# A nanobody on the helical face of a Bacteroidota response regulator

The surface covered by the binder was a helical face and its neighboring loops on a two-component system response regulator from Bacteroidota. It offered nonpolar side chains bordered by polar and charged groups, and the binder was a nanobody of 116 residues. Both the complexes and the binding outcomes described here were computed, and none was measured.

Target sequence: MKKKLMAIDDEKSIRFILESTFKSDYDIISWDNGLDALNDLQSGNLPDLIICDIEMPQMDGFEFITQVRASGFFDDIPLIMLSGKEDSKDKVRCFETGADDYLLKPFNPKELKARISRRLKSRDMFLERFGN

Starting nanobody: QVQLVESGGGLVQPRGSLRLSCAASGFISNFIAVSWYRQAPGKEREMVSTIVISNGDTNYSDSVKGRFTISRDNAKNTVYLHMNSLKPEDTAVYYCNALYYGESPWGQGTQVTVSS

Computed backbone of the complex, before any changes:
């Protein structure tokens, strides 16, 4: 079955581009804010990977990662952060907070697709080797 | 760098039609997506429509669905916004924006005024 993606971005055009780009290879859902996305996770709708914007109203990407990584239930989901600015402090903070990858906006959807595929493949290979 | 120039704006009566053009300095077949945005005086810029170039998928804001159509002509390197059933509320500066290999250039905008 197709892997599931969750995308979180407050910009409607970006959510549409992501959905359109990934629908052929993945089951993708998107949210326009971190709180609704978190509520979806807490209800048991777990994606195989999360794509999350940093700059969002109400619950920003750092707050969102913090909540995801604090969970005993969904703390290990691979997470790629999107950033609107080149800032080494934000990049470091993303990884220290628990992001698995970081990509600048405006992003190339083909590059993002490759990064997603690599993260999912690495997780599958780990589970095949160690998670019997 | 890819540059975008909007044209086709003007003054139009209610229920009238206009076609906006977004001409690119490069090949639009290499673009990932093109969006139209609009900004009325004193308001924030809002998305109007998006087309994903690789597969032709289109999306529209609720306020324009059924009235506006986004399309493209790869031979002319131009994206169009066909606006029908225009309302005074559609009065704004219309901008095109492209997503292109790590860049997101904007045009300078074209004014659309729908008389009340």
């Amino acid at each position: 079955m197709k892997k599931k993606l969750m995308a979180i971005d407050d910009e409607k055009s970006i959510r549409f581009i992501l959905e359109s780009t990934f629908k052929s290879d993945y089951d993708i859902i998107s949210w326009d804010n971190g709180l609704d996305a978190l509520n979806d996770l807490q209800s048991g709708n777990l994606p195989d990977l999360i794509i999350c914007d940093i700059e969002m109203p109400q619950m920003d990407g750092f707050e969102f990662i913090t909540q995801v990584r604090a969970s005993g239930f969904f703390d290990d989901i691979p997470l790629i952060m999107l950033s609107g600015k080149e800032d080494s402090k934000d990049k470091v903070r993303c990884f220290e907070t628990g992001a698995d990858d970081y990509l600048l906006k405006p992003f190339n959807p083909k590059e993002l697709k490759a990064r997603i595929s690599r993260r999912l493949k690495s997780r599958d290979m780990f589970l095949e080797r160690f998670g019997n | 760098q890819v540059q975008l120039v909007e044209s086709g704006g003007g003054l139009v009566q209610p229920r009238g039609s206009l076609r906006l053009s977004c001409a690119a300095s490069g090949f639009i077949s290499n673009f990932i997506a093109v969006s139209w945005y609009r900004q009325a005086p004193g308001k924030e810029r809002e998305m109007v429509s998006t087309i994903v170039i690789s597969n032709g998928d289109t999306n529209y804001s609720d306020s324009v669905k059924g009235r506006f159509t986004i399309s493209r002509d790869n031979a002319k390197n131009t994206v169009y916004l066909h606006m029908n059933s225009l309302k005074p509320e559609d009065t704004a500066v219309y901008y095109c924006n492209a997503l292109y290999y790590g860049e997101s250039p904007w045009g300078q905008g074209t004014q659309v005024t729908v008389s009340s």

Numbering runs sequentially along each chain and follows no antibody scheme. At the outset, the nanobody's CDR2 loop covered target Phe16, Ile17, Ser20 and Lys23, while CDR3 reached target Pro106 and Asn108. CDR1 touched target Ile17 and Pro109, and framework Tyr37 hydrogen-bonded to target Glu11 and Ser13. Each candidate carried substitutions in the nanobody and was compared with its parent, the best design up to that point.

## CDR1 and the CDR3 edge

The first candidate was Ser35Tyr, at a CDR1 serine that only grazed target Ser13. It scored far below the parent, and no reliable binding pose emerged. A phenol ring probably needed more room than this position offered beside the helix.

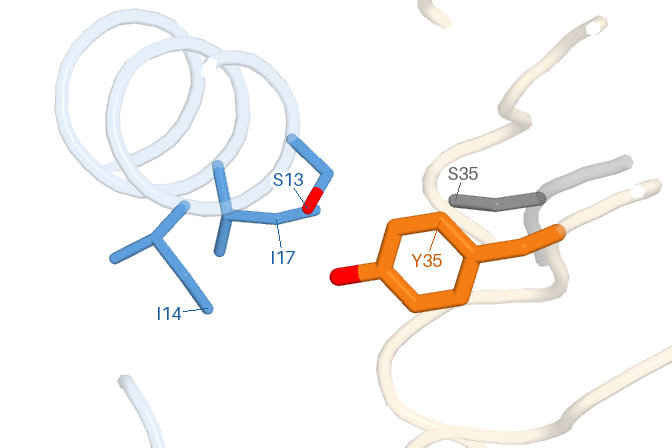
Ser35Tyr is shown near target Ser13, Ile14 and Ile17, with the old side chain gray, the new one orange and target residues blue. Dashes in these pictures mark polar contacts in a single prediction; the description keeps to bonds found in a majority of the models.

Ser104Gly removed a CDR3 side chain that rested on target Pro106. This was predicted to be severely damaging, and the nanobody could not be placed with confidence. Glycine may have both given up the proline contact and loosened the loop.

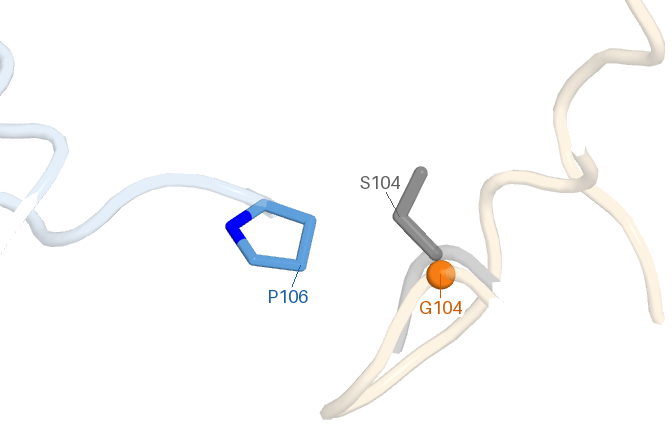
Ser104Gly is shown beside target Pro106.

Tyr101Pro replaced a CDR3 ring that lay against target Asn108. The substitution was predicted to be tolerated, with no real gain, so the parent was kept. Proline scarcely reached Asn108, which suggested that the tyrosine's packing had contributed little.

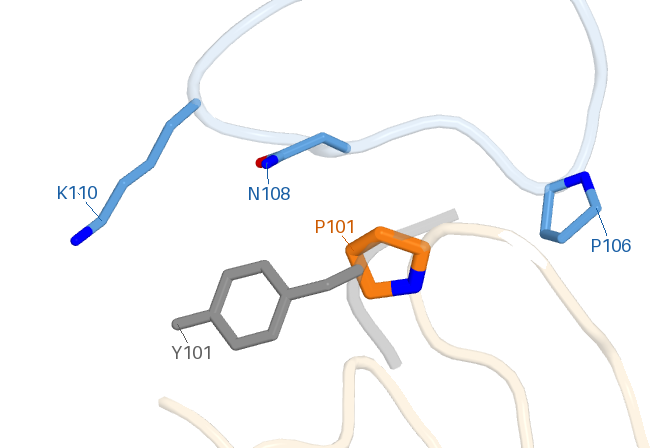
Tyr101Pro is shown with target Pro106, Asn108 and Lys110.

## Between the helix and the proline loop

Asp57Tyr + Leu99Ile altered two loops. In CDR2, Asp57 had packed against target Phe16 and Ser20, hydrogen-bonded to Ser20 and formed a salt bridge with Lys23. In CDR3, Leu99 had touched target Ile17 and Pro106. The candidate came out far behind in the prediction and lacked a dependable pose. Loss of the charge pair was a plausible cause, although the isoleucine could also have contributed.

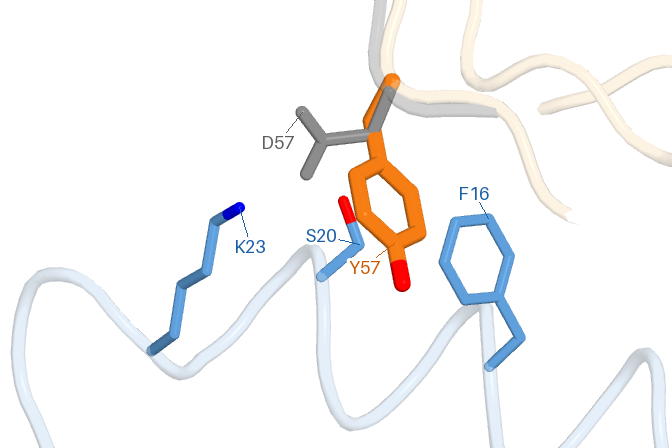
Asp57Tyr, laid onto the parent's pose, is shown with target Phe16, Ser20 and Lys23.

Tyr101Glu + Ser104Asp put acids at the CDR3 positions touching target Asn108 and Pro106, respectively. The pair was inferior by the score. Glu101 made a hydrogen bond to Asn108 and Asp104 still met Pro106, but nanobody Tyr37 lost its bond to target Glu11. That loss, or a charge placed against a nonpolar ring, may have outweighed the new bond.

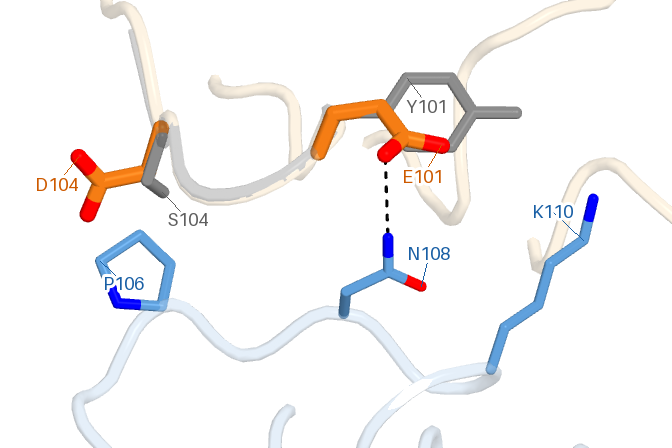
Tyr101Glu + Ser104Asp is shown with target Pro106, Asn108 and Lys110.

Thr50Ser took a methyl group from a CDR2 residue packed against target Phe16. The change was expected to hurt greatly, and modeling found no convincing pose. Since serine retained the hydroxyl, the methyl's fit against the aromatic ring was probably what mattered.

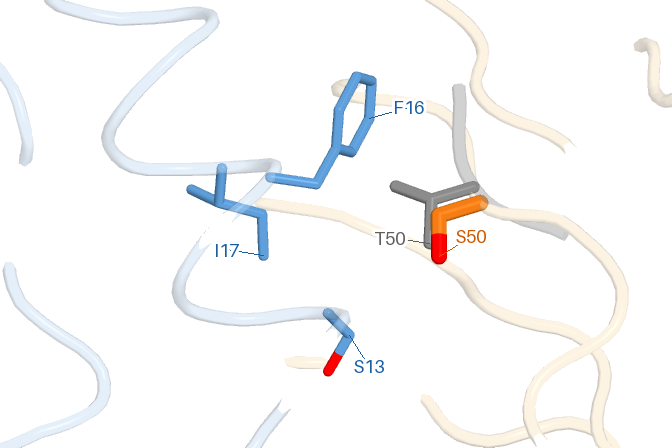
Thr50Ser is shown with target Ser13, Phe16 and Ile17.

Asn59Val + Tyr101Asp changed a CDR2 amide lying on target Phe16 and the CDR3 ring lying on target Asn108. This candidate scored above the starting design and became the parent. Val59 kept the Phe16 contact and Asp101 hydrogen-bonded to Asn108, although nanobody Val52 lost touch with target Ile17. A nonpolar group beside a ring and an acceptor beside an amide both made chemical sense, but neither substitution was tested alone.

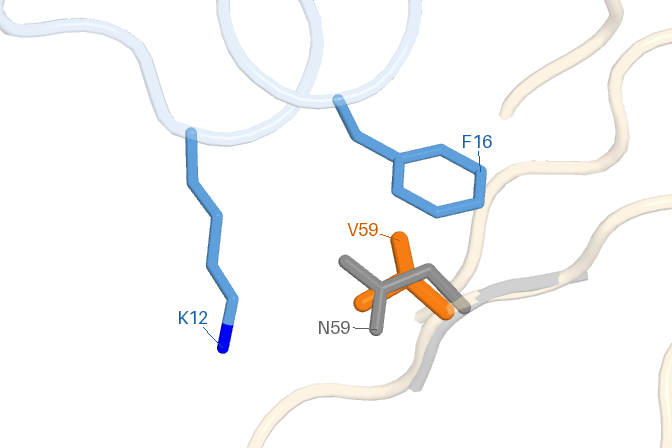
Asn59Val is shown with target Lys12 and Phe16.

## CDR2 along the helix

Asn55Leu replaced a CDR2 amide that hydrogen-bonded to target Ser20. It scored about level with the parent and was not carried forward. Leucine packed against Ser20 instead, so this particular hydrogen bond appeared to be replaceable.

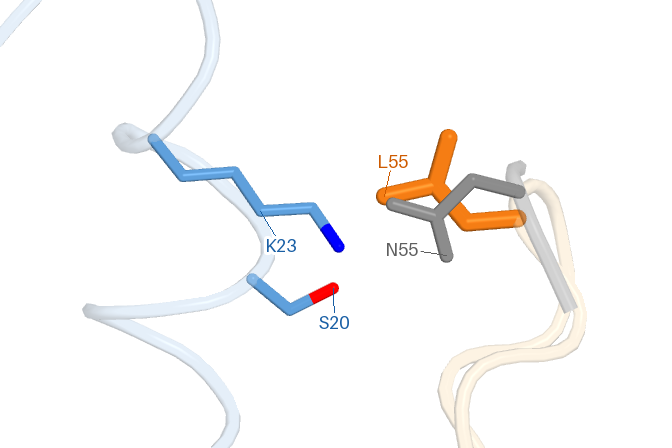
Asn55Leu is shown with target Ser20 and Lys23.

Asp57Ala + Asp101Gln removed two acids. The first had contacted target Phe16, Ser20 and Lys23, and the second had bonded to target Asn108. The prediction put this candidate far behind, with no trustworthy pose. Alanine could supply neither the salt bridge nor the side-chain hydrogen bond of Asp57, a likely cost that could not be separated from the effect of glutamine.

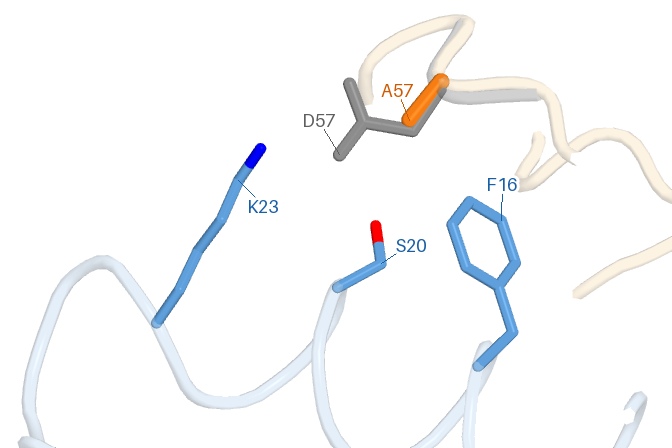
Asp57Ala, laid onto the parent's pose, is shown with target Phe16, Ser20 and Lys23.

Asp57Asn changed only the aspartate that touched target Phe16, bonded to Ser20 and paired with Lys23. It too was predicted to be highly damaging, and its placement was uncertain. Asparagine has nearly the same shape and can still form hydrogen bonds, so the result pointed to a need for negative charge opposite Lys23.

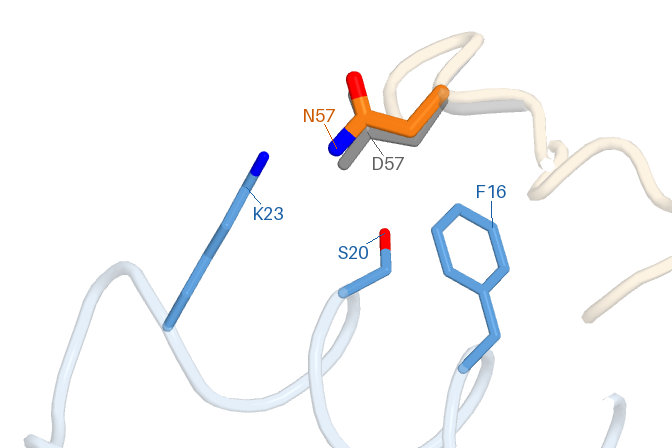
Asp57Asn, laid onto the parent's pose, is shown with target Phe16, Ser20 and Lys23.

Thr50Trp put an indole in place of the threonine against target Phe16. The candidate was far inferior by the score and yielded no credible complex. The ring was probably too large. Together with the serine result, this suggested a close-fitting space that threonine filled well.

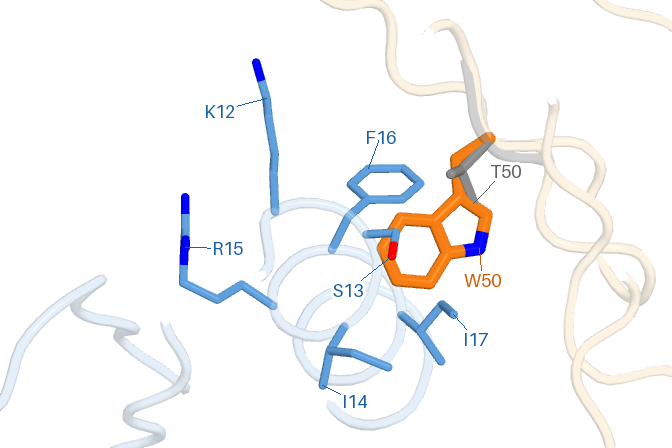
Thr50Trp, laid onto the parent's pose, is shown with target Lys12 through Ile17.

Asn55Gly + Ser104Asp removed the CDR2 amide bonded to target Ser20 and changed the CDR3 serine on target Pro106. The combination was expected to hurt badly, and no pose was well supported. Both candidates containing Asp104 had thus fallen behind, consistent with an acid being ill-suited to the proline. Each carried another substitution, however, and glycine may have unsettled CDR2.

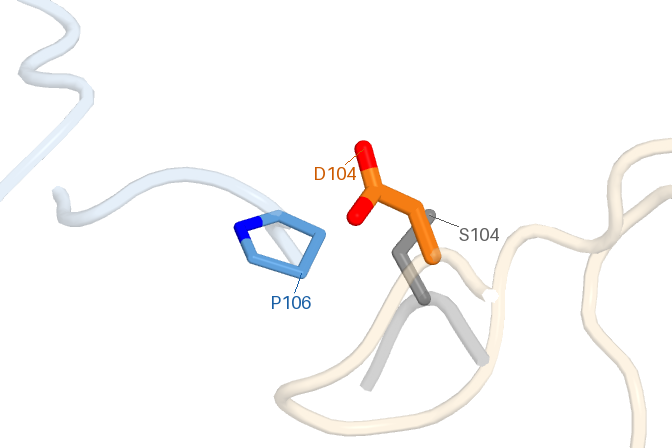
Ser104Asp is shown beside target Pro106.

## The rim near Glu111 and the Phe16 patch

Gly102Lys added a side chain where CDR3 had only brushed target Pro106, Phe107 and Asn108. It was predicted to be advantageous, and this candidate became the parent. Lys102 formed a salt bridge with target Glu111. Elsewhere, nanobody Ile32 gained contact with target Asn108, and nanobody Val52 regained target Ile17. The long cationic side chain probably helped by reaching an acid that the nanobody had left unpaired.

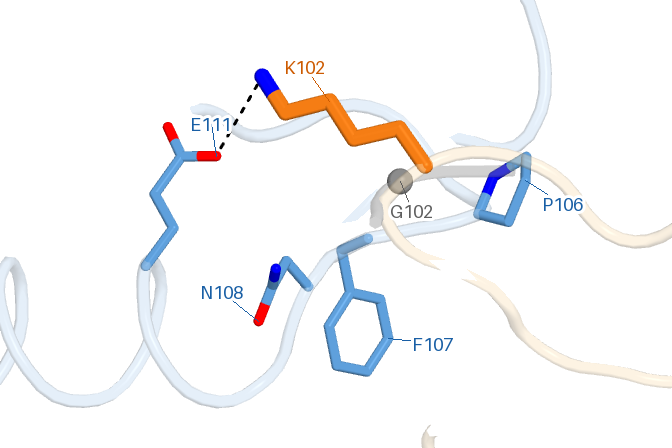
Gly102Lys is shown with target Pro106, Phe107, Asn108 and Glu111.

Val52Met lengthened a CDR2 side chain that packed against target Phe16, Ile17 and Ser20. The prediction was essentially unchanged, and valine was retained. Methionine touched the same residues, while nanobody Asp57 no longer packed against Ser20. The patch seemed to accept a longer, flexible nonpolar group without rewarding it.

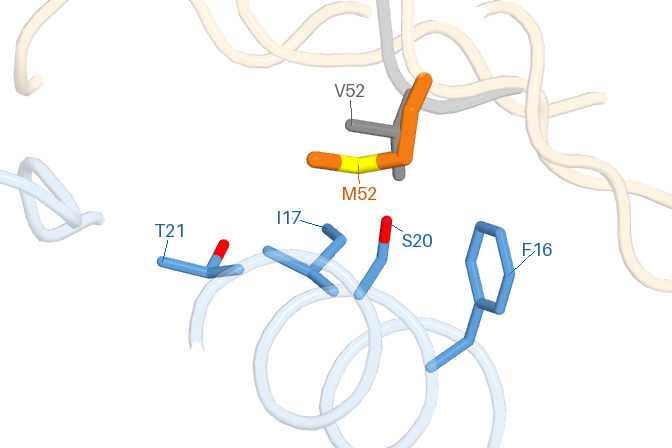
Val52Met is shown with target Phe16, Ile17, Ser20 and Thr21.

## Around Asn108 and Pro106

Ile32Tyr + Asp101Tyr replaced a CDR1 isoleucine lying on target Asn108 and Pro109 and the CDR3 aspartate bonded to Asn108. The pair scored below the parent. Tyr32 kept both contacts and added a hydrogen bond to Asn108, but Tyr101 made only glancing contact with target Phe107 and Asn108. Nanobody Asp57 also lost its packing on target Ser20. The new bond may not have made up for the one surrendered, although the individual effects remained unknown.

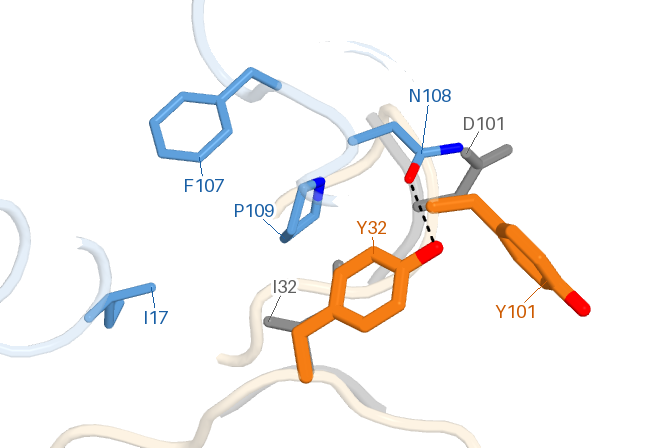
Ile32Tyr + Asp101Tyr is shown with target Ile17, Phe107, Asn108 and Pro109.

Ser104Leu enlarged the CDR3 side chain resting on target Pro106. The substitution was expected to help, and it was carried into a new parent. Leucine met the same proline, probably covering its nonpolar ring more fully than serine had.

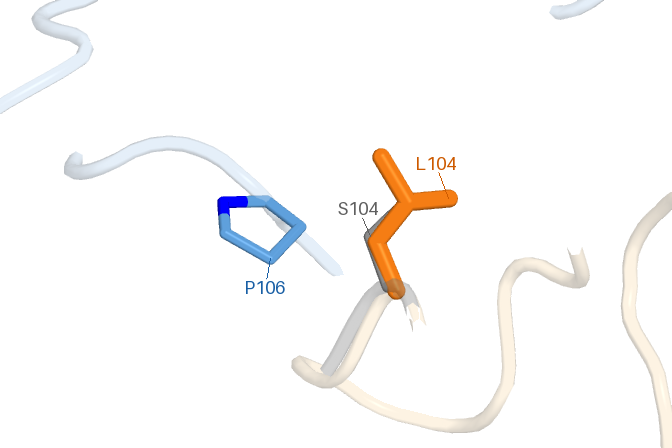
Ser104Leu is shown beside target Pro106.

Leu104Ile then exchanged that leucine on target Pro106 for its isomer. The candidate came out far behind in the prediction. Isoleucine still packed against Pro106, but nanobody Tyr37 lost its hydrogen bond to target Glu11, as it had with Tyr101Glu + Ser104Asp. Branching next to the backbone may have shifted the loop or the binder, though the contacts did not fully explain so large a drop.

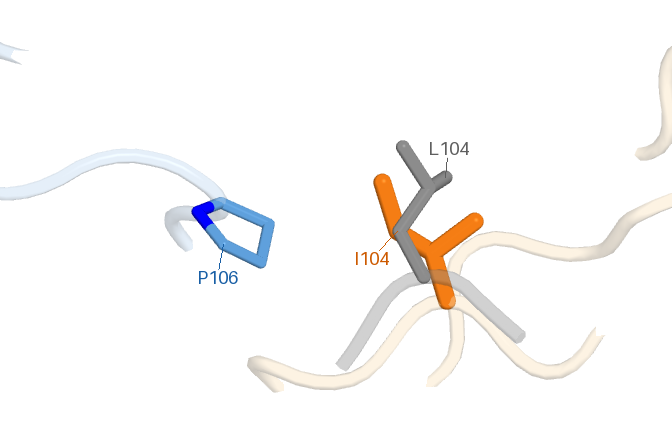
Leu104Ile is shown beside target Pro106.

## Along the helix from Ser13 to Lys23

Ser35His + Asp57Asn changed the CDR1 serine that grazed target Ser13 and the CDR2 aspartate that engaged target Phe16, Ser20 and Lys23. It scored far below the parent and gave no reliable pose. Asp57Asn alone had been enough for such a result in an earlier parent, so little could be inferred about histidine.

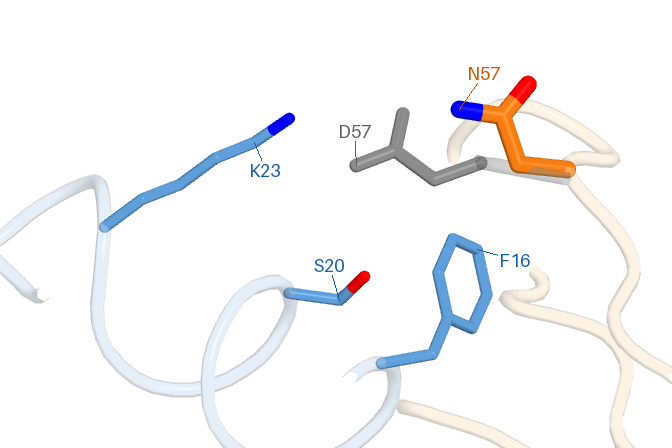
Asp57Asn is shown with target Phe16, Ser20 and Lys23.

## The interface as a whole

The best design carried Asn59Val + Tyr101Asp + Gly102Lys + Ser104Leu. It scored far above the starting nanobody, and its interface was modeled with confidence.

Final nanobody: QVQLVESGGGLVQPRGSLRLSCAASGFISNFIAVSWYRQAPGKEREMVSTIVISNGDTVYSDSVKGRFTISRDNAKNTVYLHMNSLKPEDTAVYYCNALYDKELPWGQGTQVTVSS

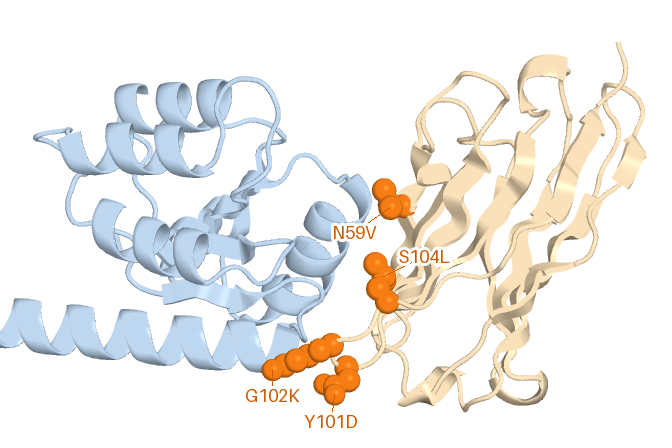
The final complex is shown with the target pale blue, the binder pale orange and the side chains that differ from the start as orange spheres.

The predictions favored a closely fitted nonpolar center. Nanobody Thr50, Val52 and Val59 covered target Phe16, while Ala33, Val52 and Leu99 met target Ile17. At position 50, threonine was preferred to both a smaller and a much larger residue, whereas position 52 also accepted methionine. Against target Pro106, shape appeared to matter as well as hydrophobicity, with leucine at nanobody position 104 preferred to serine and strongly preferred to isoleucine.

Around that center, the predictions favored complementary charges: nanobody Asp57 opposite target Lys23, and nanobody Lys102 opposite target Glu111. The best design also kept the hydrogen bonds from its Tyr37 to target Glu11 and Ser13. Its Asp101 bonded to target Asn108, though that residue's benefit was never isolated from Val59, and position 55 accepted either asparagine or leucine.

The changes to avoid, by these predictions, were neutralizing Asp57, placing a bulky ring at position 35 or 50, trimming Thr50 to serine, and putting glycine or isoleucine at position 104. Aspartate at 104 was also suspect, on less direct evidence.